Student: The target is a type II toxin-antitoxin system HicB family antitoxin from Alphaproteobacteria: MNSTYHINLFWSDEEQAWVADIPDLEPCTTFGSTRAEALSKAEELIDLWLESARANGDPIPEPRYRPAIYAFRAA

The starting nanobody, numbered sequentially, is: QVQLQESGGGLVQPGGSLRLSCAASGSISRFFEMGWYRQAPGKQRELVAAIILGRLTNYADSVKGRFTISRDNAKNTVYLQMNSLKPEDTAVYYCTARDSRTGEKYWGQGTQVTVSS

Here is the predicted structure of the unmutated complex.
């Protein structure tokens, strides 16, 4: 499935894992032992999240620009 | 409020097996994620396994191939089958759950697992 949702990918000391987080779809987070594994799981998760939202009648957010990393760099 | 009740911990010899269970109860039963963390004395708490939306599983590298997480969505219960246990698996195991709507994370009180020769 084609997806335009932004994915943040980072290491978490608390989780001891690579985290993939989809900020437009809250909550929507998964983990992997490598960046590649976390990203692959995140792509599956987006599809599953959307399937679950439709099944439960939840609103489906539009993909939007996320300026959090940009705002951090500008500070 | 959400309450998580763990069971199944105990003492086992190396190479043995245990099955942990965690039942969620309370006013909200729809969870994004249920899972298990563990903490040994003097160590940082670490993820063991999680199951997301009842289908996508995550495992720590140290338990892959030995532990299996599963969920009974009808009962809001998560299980951790732990096989080929090693002394390094000794820890307090905490059940966790994350609310689908708010993202809030809930913790159980923990169950002790001891692997000793």
């Amino acid at each position: 499935m084609n997806s335009t949702y932004h994915i943040n990918l980072f290491w978490s000391d608390e989780e001891q894992a690579w985290v993939a987080d989809i900020p437009d779809l809250e909550p929507c987070t998964t983990f992997g032992s490598t960046r590649a594994e976390a990203l692959s799981k995140a792509e599956e998760l987006i599809d599953l999240w959307l399937e679950s939202a439709r099944a439960n009648g939840d609103p489906i957010p539009e993909p939007r620009y996320r300026p959090a990393i940009y705002a951090f760099r500008a500070a | 409020q959400v309450q998580l009740q763990e069971s199944g911990g105990g003492l086992v010899q190396p190479g043995g097996s245990l099955r942990l269970s965690c039942a969620a109860s309370g006013s909200i039963s729809r969870f994004f994620e249920m899972g298990w963390y563990r903490q040994a004395p003097g160590k940082q708490r670490e993820l063991v396994a999680a199951i997301i939306l009842g289908r996508l599983t995550n495992y720590a590298d140290s338990v892959k191939g030995r532990f299996t997480i599963s969920r009974d969505n009808a009962k809001n219960t998560v299980y951790l089958q732990m096989n080929s246990l090693k002394p390094e698996d000794t820890a307090v195991y905490y059940c966790t759950a994350r609310d689908s709507r708010t993202g809030e994370k809930y913790w159980g009180q923990g169950t002790q697992v001891t692997v000793s020769s």

Every structure and binding outcome here is computed, not measured.

Can the Leu53Gln mutant out-bind this starting template?

Tutor: No, it is predicted to fall far short, with no reliable pose. Leu53, in the binder's CDR2, rests against the target's helical Leu48, Trp49 and Ser52. A polar amide probably suits that largely greasy patch poorly.

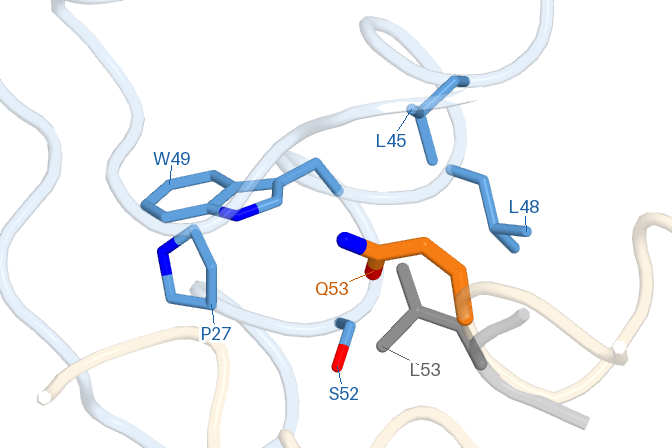
Leu53Gln laid onto the earlier pose, with the old side chain gray, the new orange, and target residues including Leu48, Trp49 and Ser52 blue. Dashes in these pictures mark polar contacts in a single prediction; the text follows the consensus of the predictions, so the two can differ.

Student: Is Phe32Ser with Leu53Gly worth pursuing?

Tutor: No, predicted binding is much worse and the placement uncertain. Phe32, in CDR1, covers target Pro27, Cys28, Leu45 and Trp49. Shrinking it and Leu53 together presumably strips away hydrophobic contact.

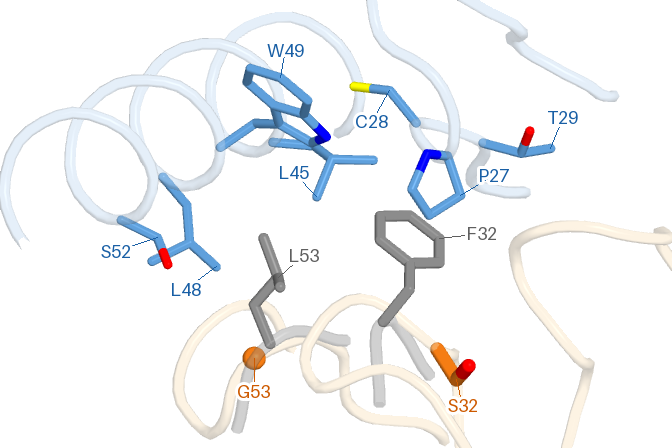
Phe32Ser and Leu53Gly near target Pro27, Leu45, Leu48 and Trp49.

Student: Does Phe32Trp with Ser100Thr outperform the template?

Tutor: No, it underperforms badly in the prediction, without a dependable pose. Ser100, in CDR3, only grazes target Glu26 and Pro27. Tryptophan may crowd the space Phe32 fills, though the two effects cannot be separated.

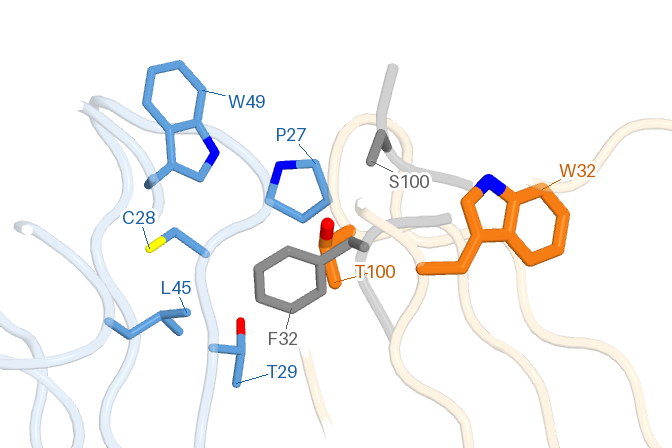
Phe32Trp and Ser100Thr, with target Pro27, Cys28, Leu45 and Trp49.

Student: How would you rate Gly54Tyr, Arg55Ala and Gly103Met together?

Tutor: They are predicted to hurt greatly, leaving the docking unresolved. Binder Arg55 lies against target Leu48 and forms a salt bridge with Glu51, which alanine cannot do. The glycines make little contact, but replacing them could strain their loops.

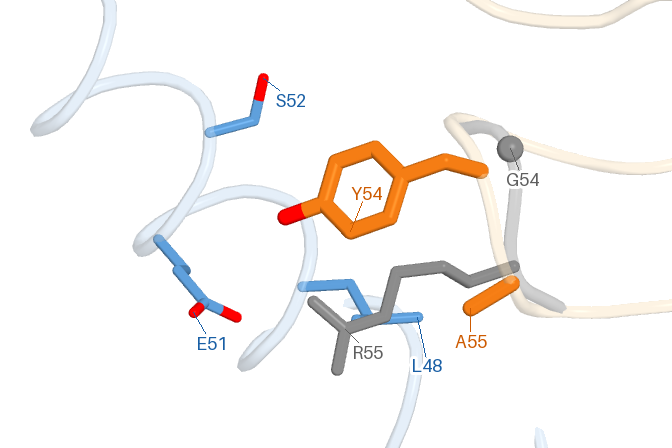
Arg55Ala and Gly54Tyr near target Leu48, Glu51 and Ser52.

Student: How does Glu33Gln with Arg101Lys stack up?

Tutor: Ahead on predicted binding, so it becomes the template. Binder residue 33 still skims target Phe31, and now Thr29, while 101 makes no lasting contact either way. Elsewhere, binder Gln44, Leu47 and Asn58 gain hydrogen bonds to target Gln16, the Glu15 backbone and the Phe31 backbone respectively, though Asn58 loses one to Lys41. The benefit may be indirect.

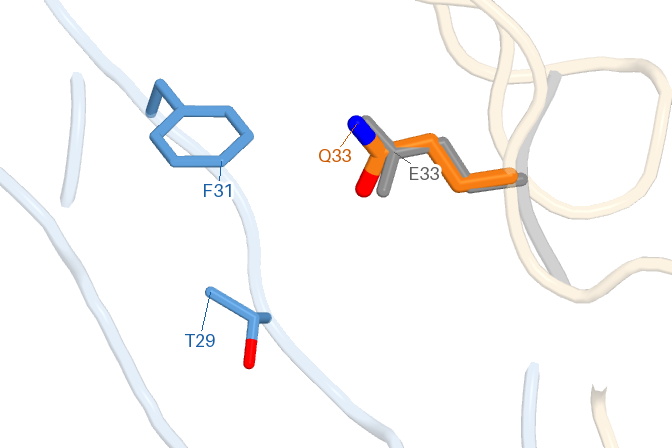
Glu33Gln beside target Thr29 and Phe31.

Student: I'm curious whether Gly103Met with Lys105Arg holds the target more firmly.

Tutor: No, far less firmly, as modelled. In CDR3, Met103 presses against target Glu26 and Pro27, where glycine only brushed Pro27. But binder residue 105 loses its salt bridge to target Glu15, and Leu47 loses its backbone bond to that same residue.

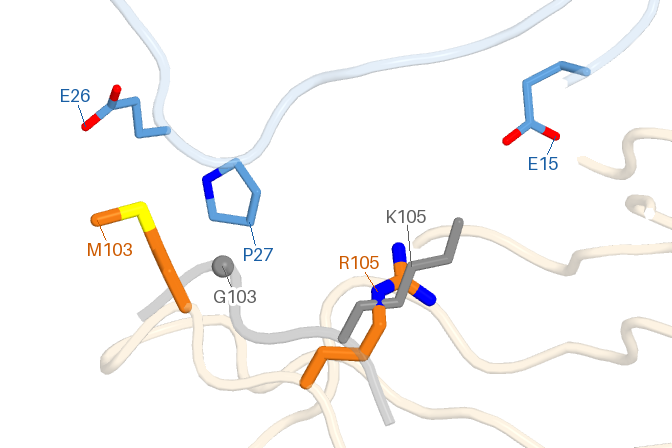
Gly103Met and Lys105Arg, with target Glu15, Glu26 and Pro27.

Student: Can Arg30Met, Phe32Leu and Arg98Ser together beat the template?

Tutor: No, they are expected to fall far short, with no convincing pose. In the template, Arg30 pairs with target Asp58, Arg98 hydrogen-bonds to target Thr29, and Phe32 buries its ring. Two charges and a ring go at once, so the cause is unclear.

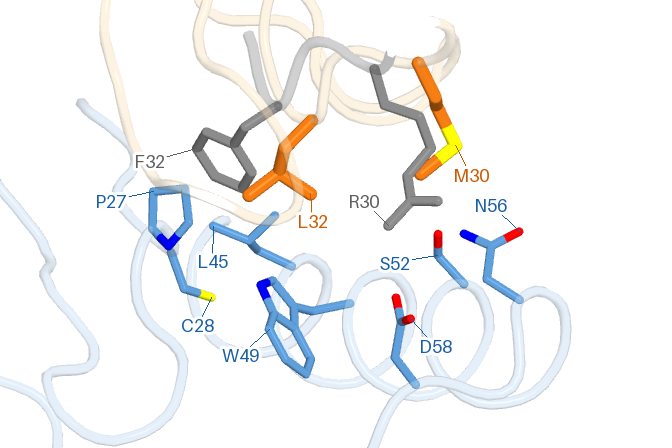
Phe32Leu and Arg30Met near target Pro27, Leu45, Asn56 and Asp58.

Student: Is Leu56Phe worth pursuing?

Tutor: No, computed binding is far worse, and no trustworthy pose emerges. Leu56, in CDR2, nestles against Lys41, Glu44 and Leu45 on the target helix. Phenylalanine is also hydrophobic, so size or shape is the likely problem.

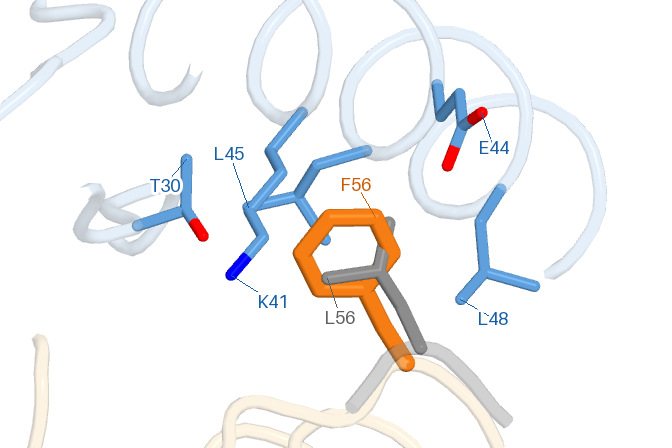
Leu56Phe beside target Lys41, Glu44 and Leu45.

Student: Does Lys105Arg alone outperform the template?

Tutor: No, they are predicted to perform about alike, so Lys105 stays. The salt bridge to target Glu15 disappears again and seems dispensable. That points to Met103, alone or in combination, as the trouble in the earlier pair.

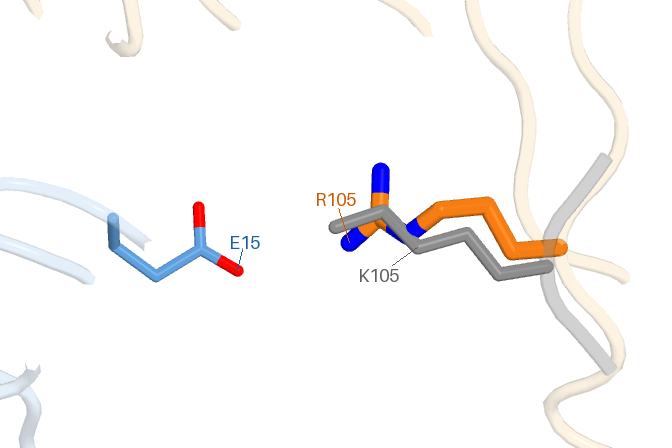
Lys105Arg and target Glu15.

Student: Do Arg30Asn, Ile52His and Ser100Ala together help or hurt?

Tutor: They help predicted binding, and all enter the template. In CDR2, His52 keeps isoleucine's contact with target Thr30, reaches Leu45 and hydrogen-bonds to the Thr29 backbone. Binder Asn30 gives up the salt bridge to target Asp58, and Ala100 remains peripheral. A polar ring meeting the target's strand is a plausible source of the gain, but is not tested alone.

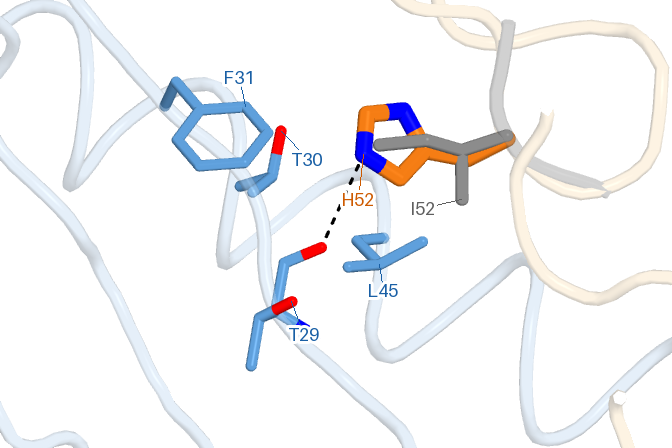
Ile52His among target Thr29, Thr30, Phe31 and Leu45.

Student: How does His52Asp with Leu53Ile compare?

Tutor: Far behind in the prediction, with no settled pose. Aspartate would put a charge where histidine meets target Thr30 and Leu45, and isoleucine's earlier branching may fit target Leu48 and Trp49 poorly. Either could be responsible.

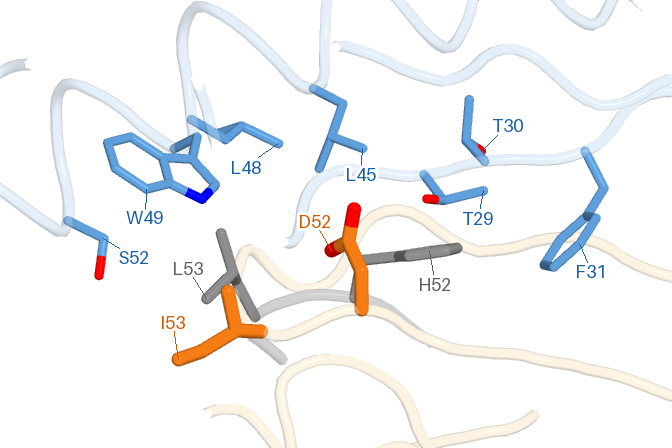
His52Asp and Leu53Ile near target Thr30, Leu45, Leu48 and Trp49.

Student: Would Phe32Trp with Arg55Tyr grip the target more firmly?

Tutor: No, the modelled grip is far weaker and the pose doubtful. Tyrosine cannot reproduce Arg55's salt bridge with target Glu51, and tryptophan again enlarges the ring beside target Pro27 and Leu45.

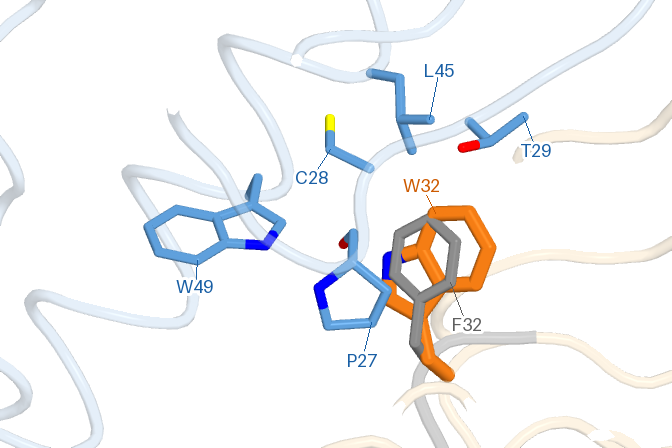
Phe32Trp, with target Pro27, Thr29, Leu45 and Trp49.

Student: Can Asn58Tyr out-bind the template?

Tutor: Yes, the prediction says it can, and it is carried forward. Binder Asn58 hydrogen-bonds to target Thr30 and the Phe31 backbone. Tyrosine surrenders those bonds but lies across Phe31 and Gly32, and binder His52 now touches Phe31 too. A flat ring probably suits the strand where glycine leaves room.

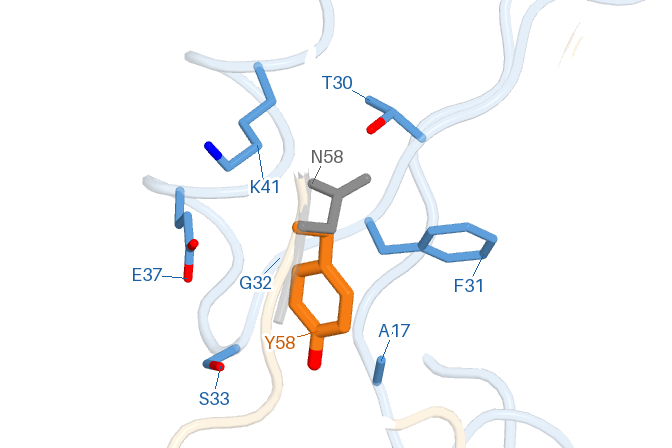
Asn58Tyr beside target Thr30, Phe31 and Gly32.

Student: Is the reversal Gln33Glu worth pursuing?

Tutor: Not for binding, which is predicted to be about unchanged, so Gln33 stays. Both side chains lean on target Phe31, although binder His52 loses touch with target Leu45. Charge at 33 seems to matter little in this template.

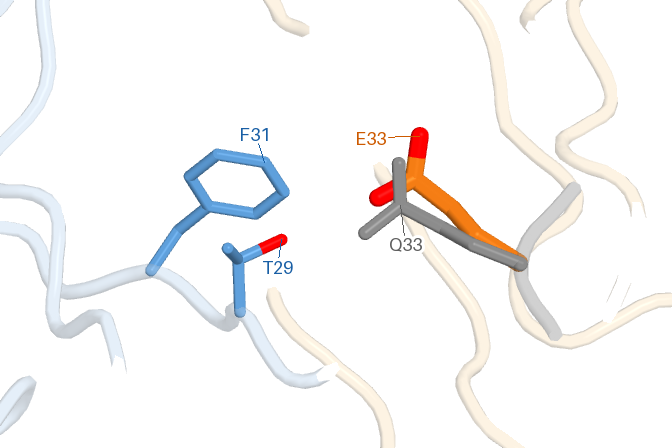
Gln33Glu near target Thr29 and Phe31.

Student: Does Phe32Trp with Gly103Pro outperform the template?

Tutor: No, it is computed to underperform greatly. Trp32 hydrogen-bonds to the target's Pro27 backbone and reaches Leu48, but leaves Cys28 and Thr29. Binder His52 loses its Thr30 hydrogen bond and Phe31 contact, and binder Leu53 leaves Trp49. The larger ring may dislodge its neighbors, though Pro103, just skirting target Glu26, could also distort CDR3.

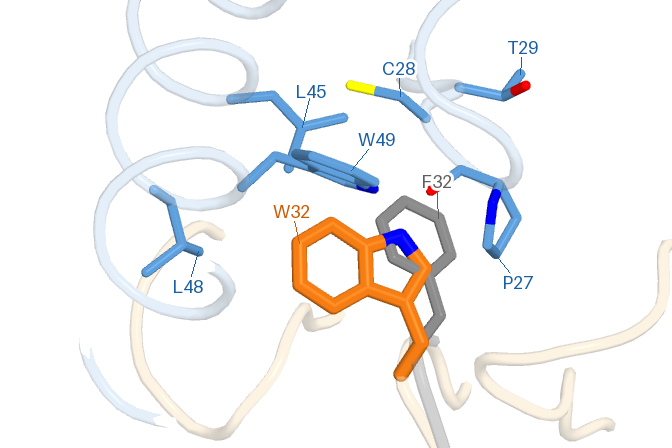
Phe32Trp among target Pro27, Leu45, Leu48 and Trp49.

Student: How would you rate Leu53Phe with Thr57Trp?

Tutor: It hurts predicted binding. Phe53 adds target Leu45 and Ser52 to leucine's contacts, but binder Phe32 loses Thr29, Leu45 and Trp49, suggesting the rings compete for space. Trp57 keeps threonine's backbone hydrogen bond to target Lys41.

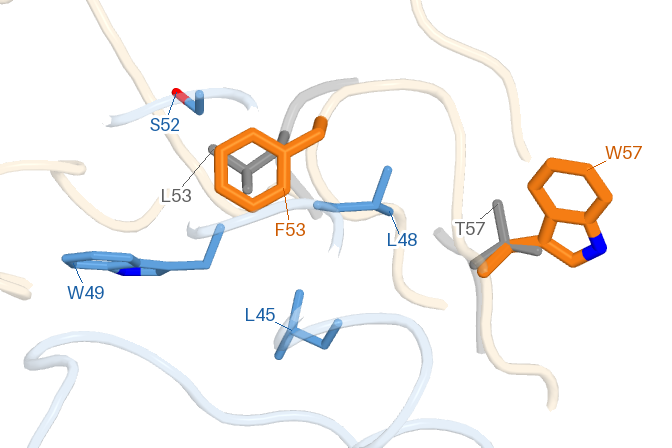
Leu53Phe and Thr57Trp, with target Leu45, Leu48, Trp49 and Ser52.

Student: How does Leu53Val with Leu56Ser stack up?

Tutor: Far behind as modelled, with no credible pose. The two leucines cover the target helix from Lys41 to Trp49, and shorter side chains probably cannot fill that space.

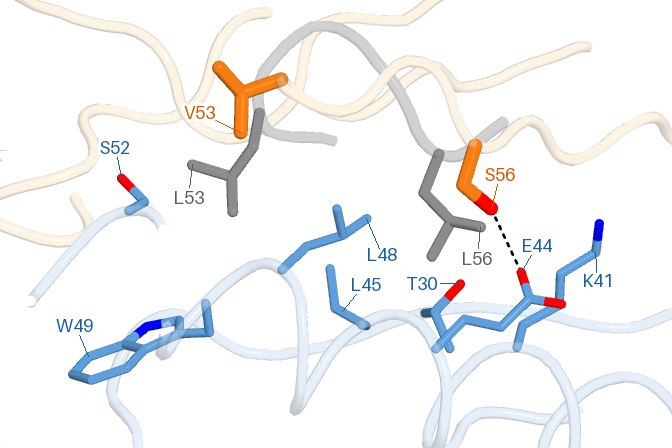
Leu56Ser and Leu53Val along target Lys41, Leu45, Leu48 and Trp49.

Student: And does Tyr58Leu leave the target more firmly bound?

Tutor: No, much less firmly, by prediction. Leucine keeps target Phe31 but misses Gly32. Binder Gln33 also loses Phe31, and binder Leu47 loses its contact and backbone bond with target Glu15. Leucine offers neither tyrosine's flat face nor asparagine's hydrogen bonds, which may explain the drop.

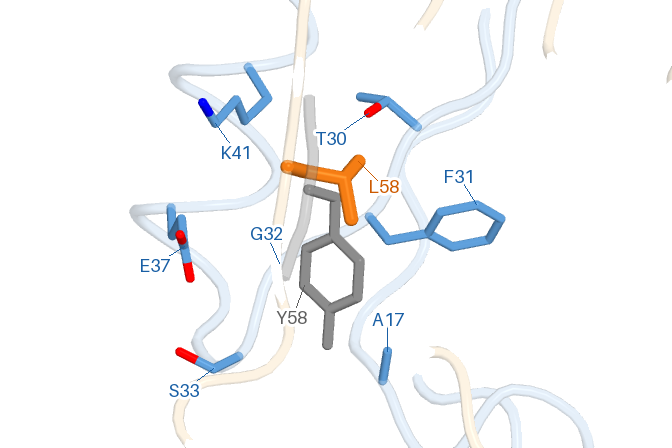
Tyr58Leu beside target Phe31 and Gly32.

Student: Which design is best overall, and what does this target want?

Tutor: The template carrying Arg30Asn, Glu33Gln, Ile52His, Asn58Tyr, Ser100Ala and Arg101Lys, which is predicted to bind far better than the start: QVQLQESGGGLVQPGGSLRLSCAASGSISNFFQMGWYRQAPGKQRELVAAIHLGRLTYYADSVKGRFTISRDNAKNTVYLQMNSLKPEDTAVYYCTARDAKTGEKYWGQGTQVTVSS

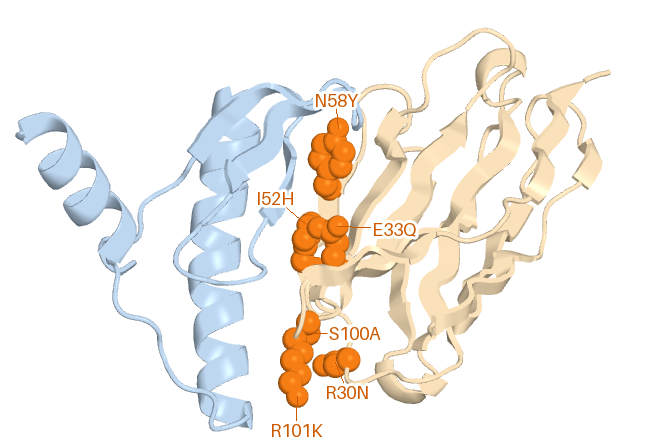
The final complex, with the target pale blue, the binder pale orange and the replaced side chains as orange spheres.

The predictions favor closely fitted hydrophobic side chains against the target's helix and its Pro27 loop: Phe32, Leu53 and Leu56 on the binder, with Arg55 pairing with target Glu51. Along the target strand from Thr29 to Gly32, they favor Tyr58, whose benefit is isolated, and probably His52, which offers both a ring and hydrogen bonds.

The framework contributes too. Binder Tyr37 and Leu47 hold target Glu15, and binder Lys64 pairs with target Glu37. The salt bridges from binder positions 30 and 105 appear expendable.

The predictions argue against glutamine at 53, phenylalanine at 56 and leucine at 58. Every mutant replacing Phe32, Arg55 or Gly103 also fares poorly, though always alongside other replacements. Above all, they disfavor extra bulk whose new contacts come at the cost of those its neighbors already make.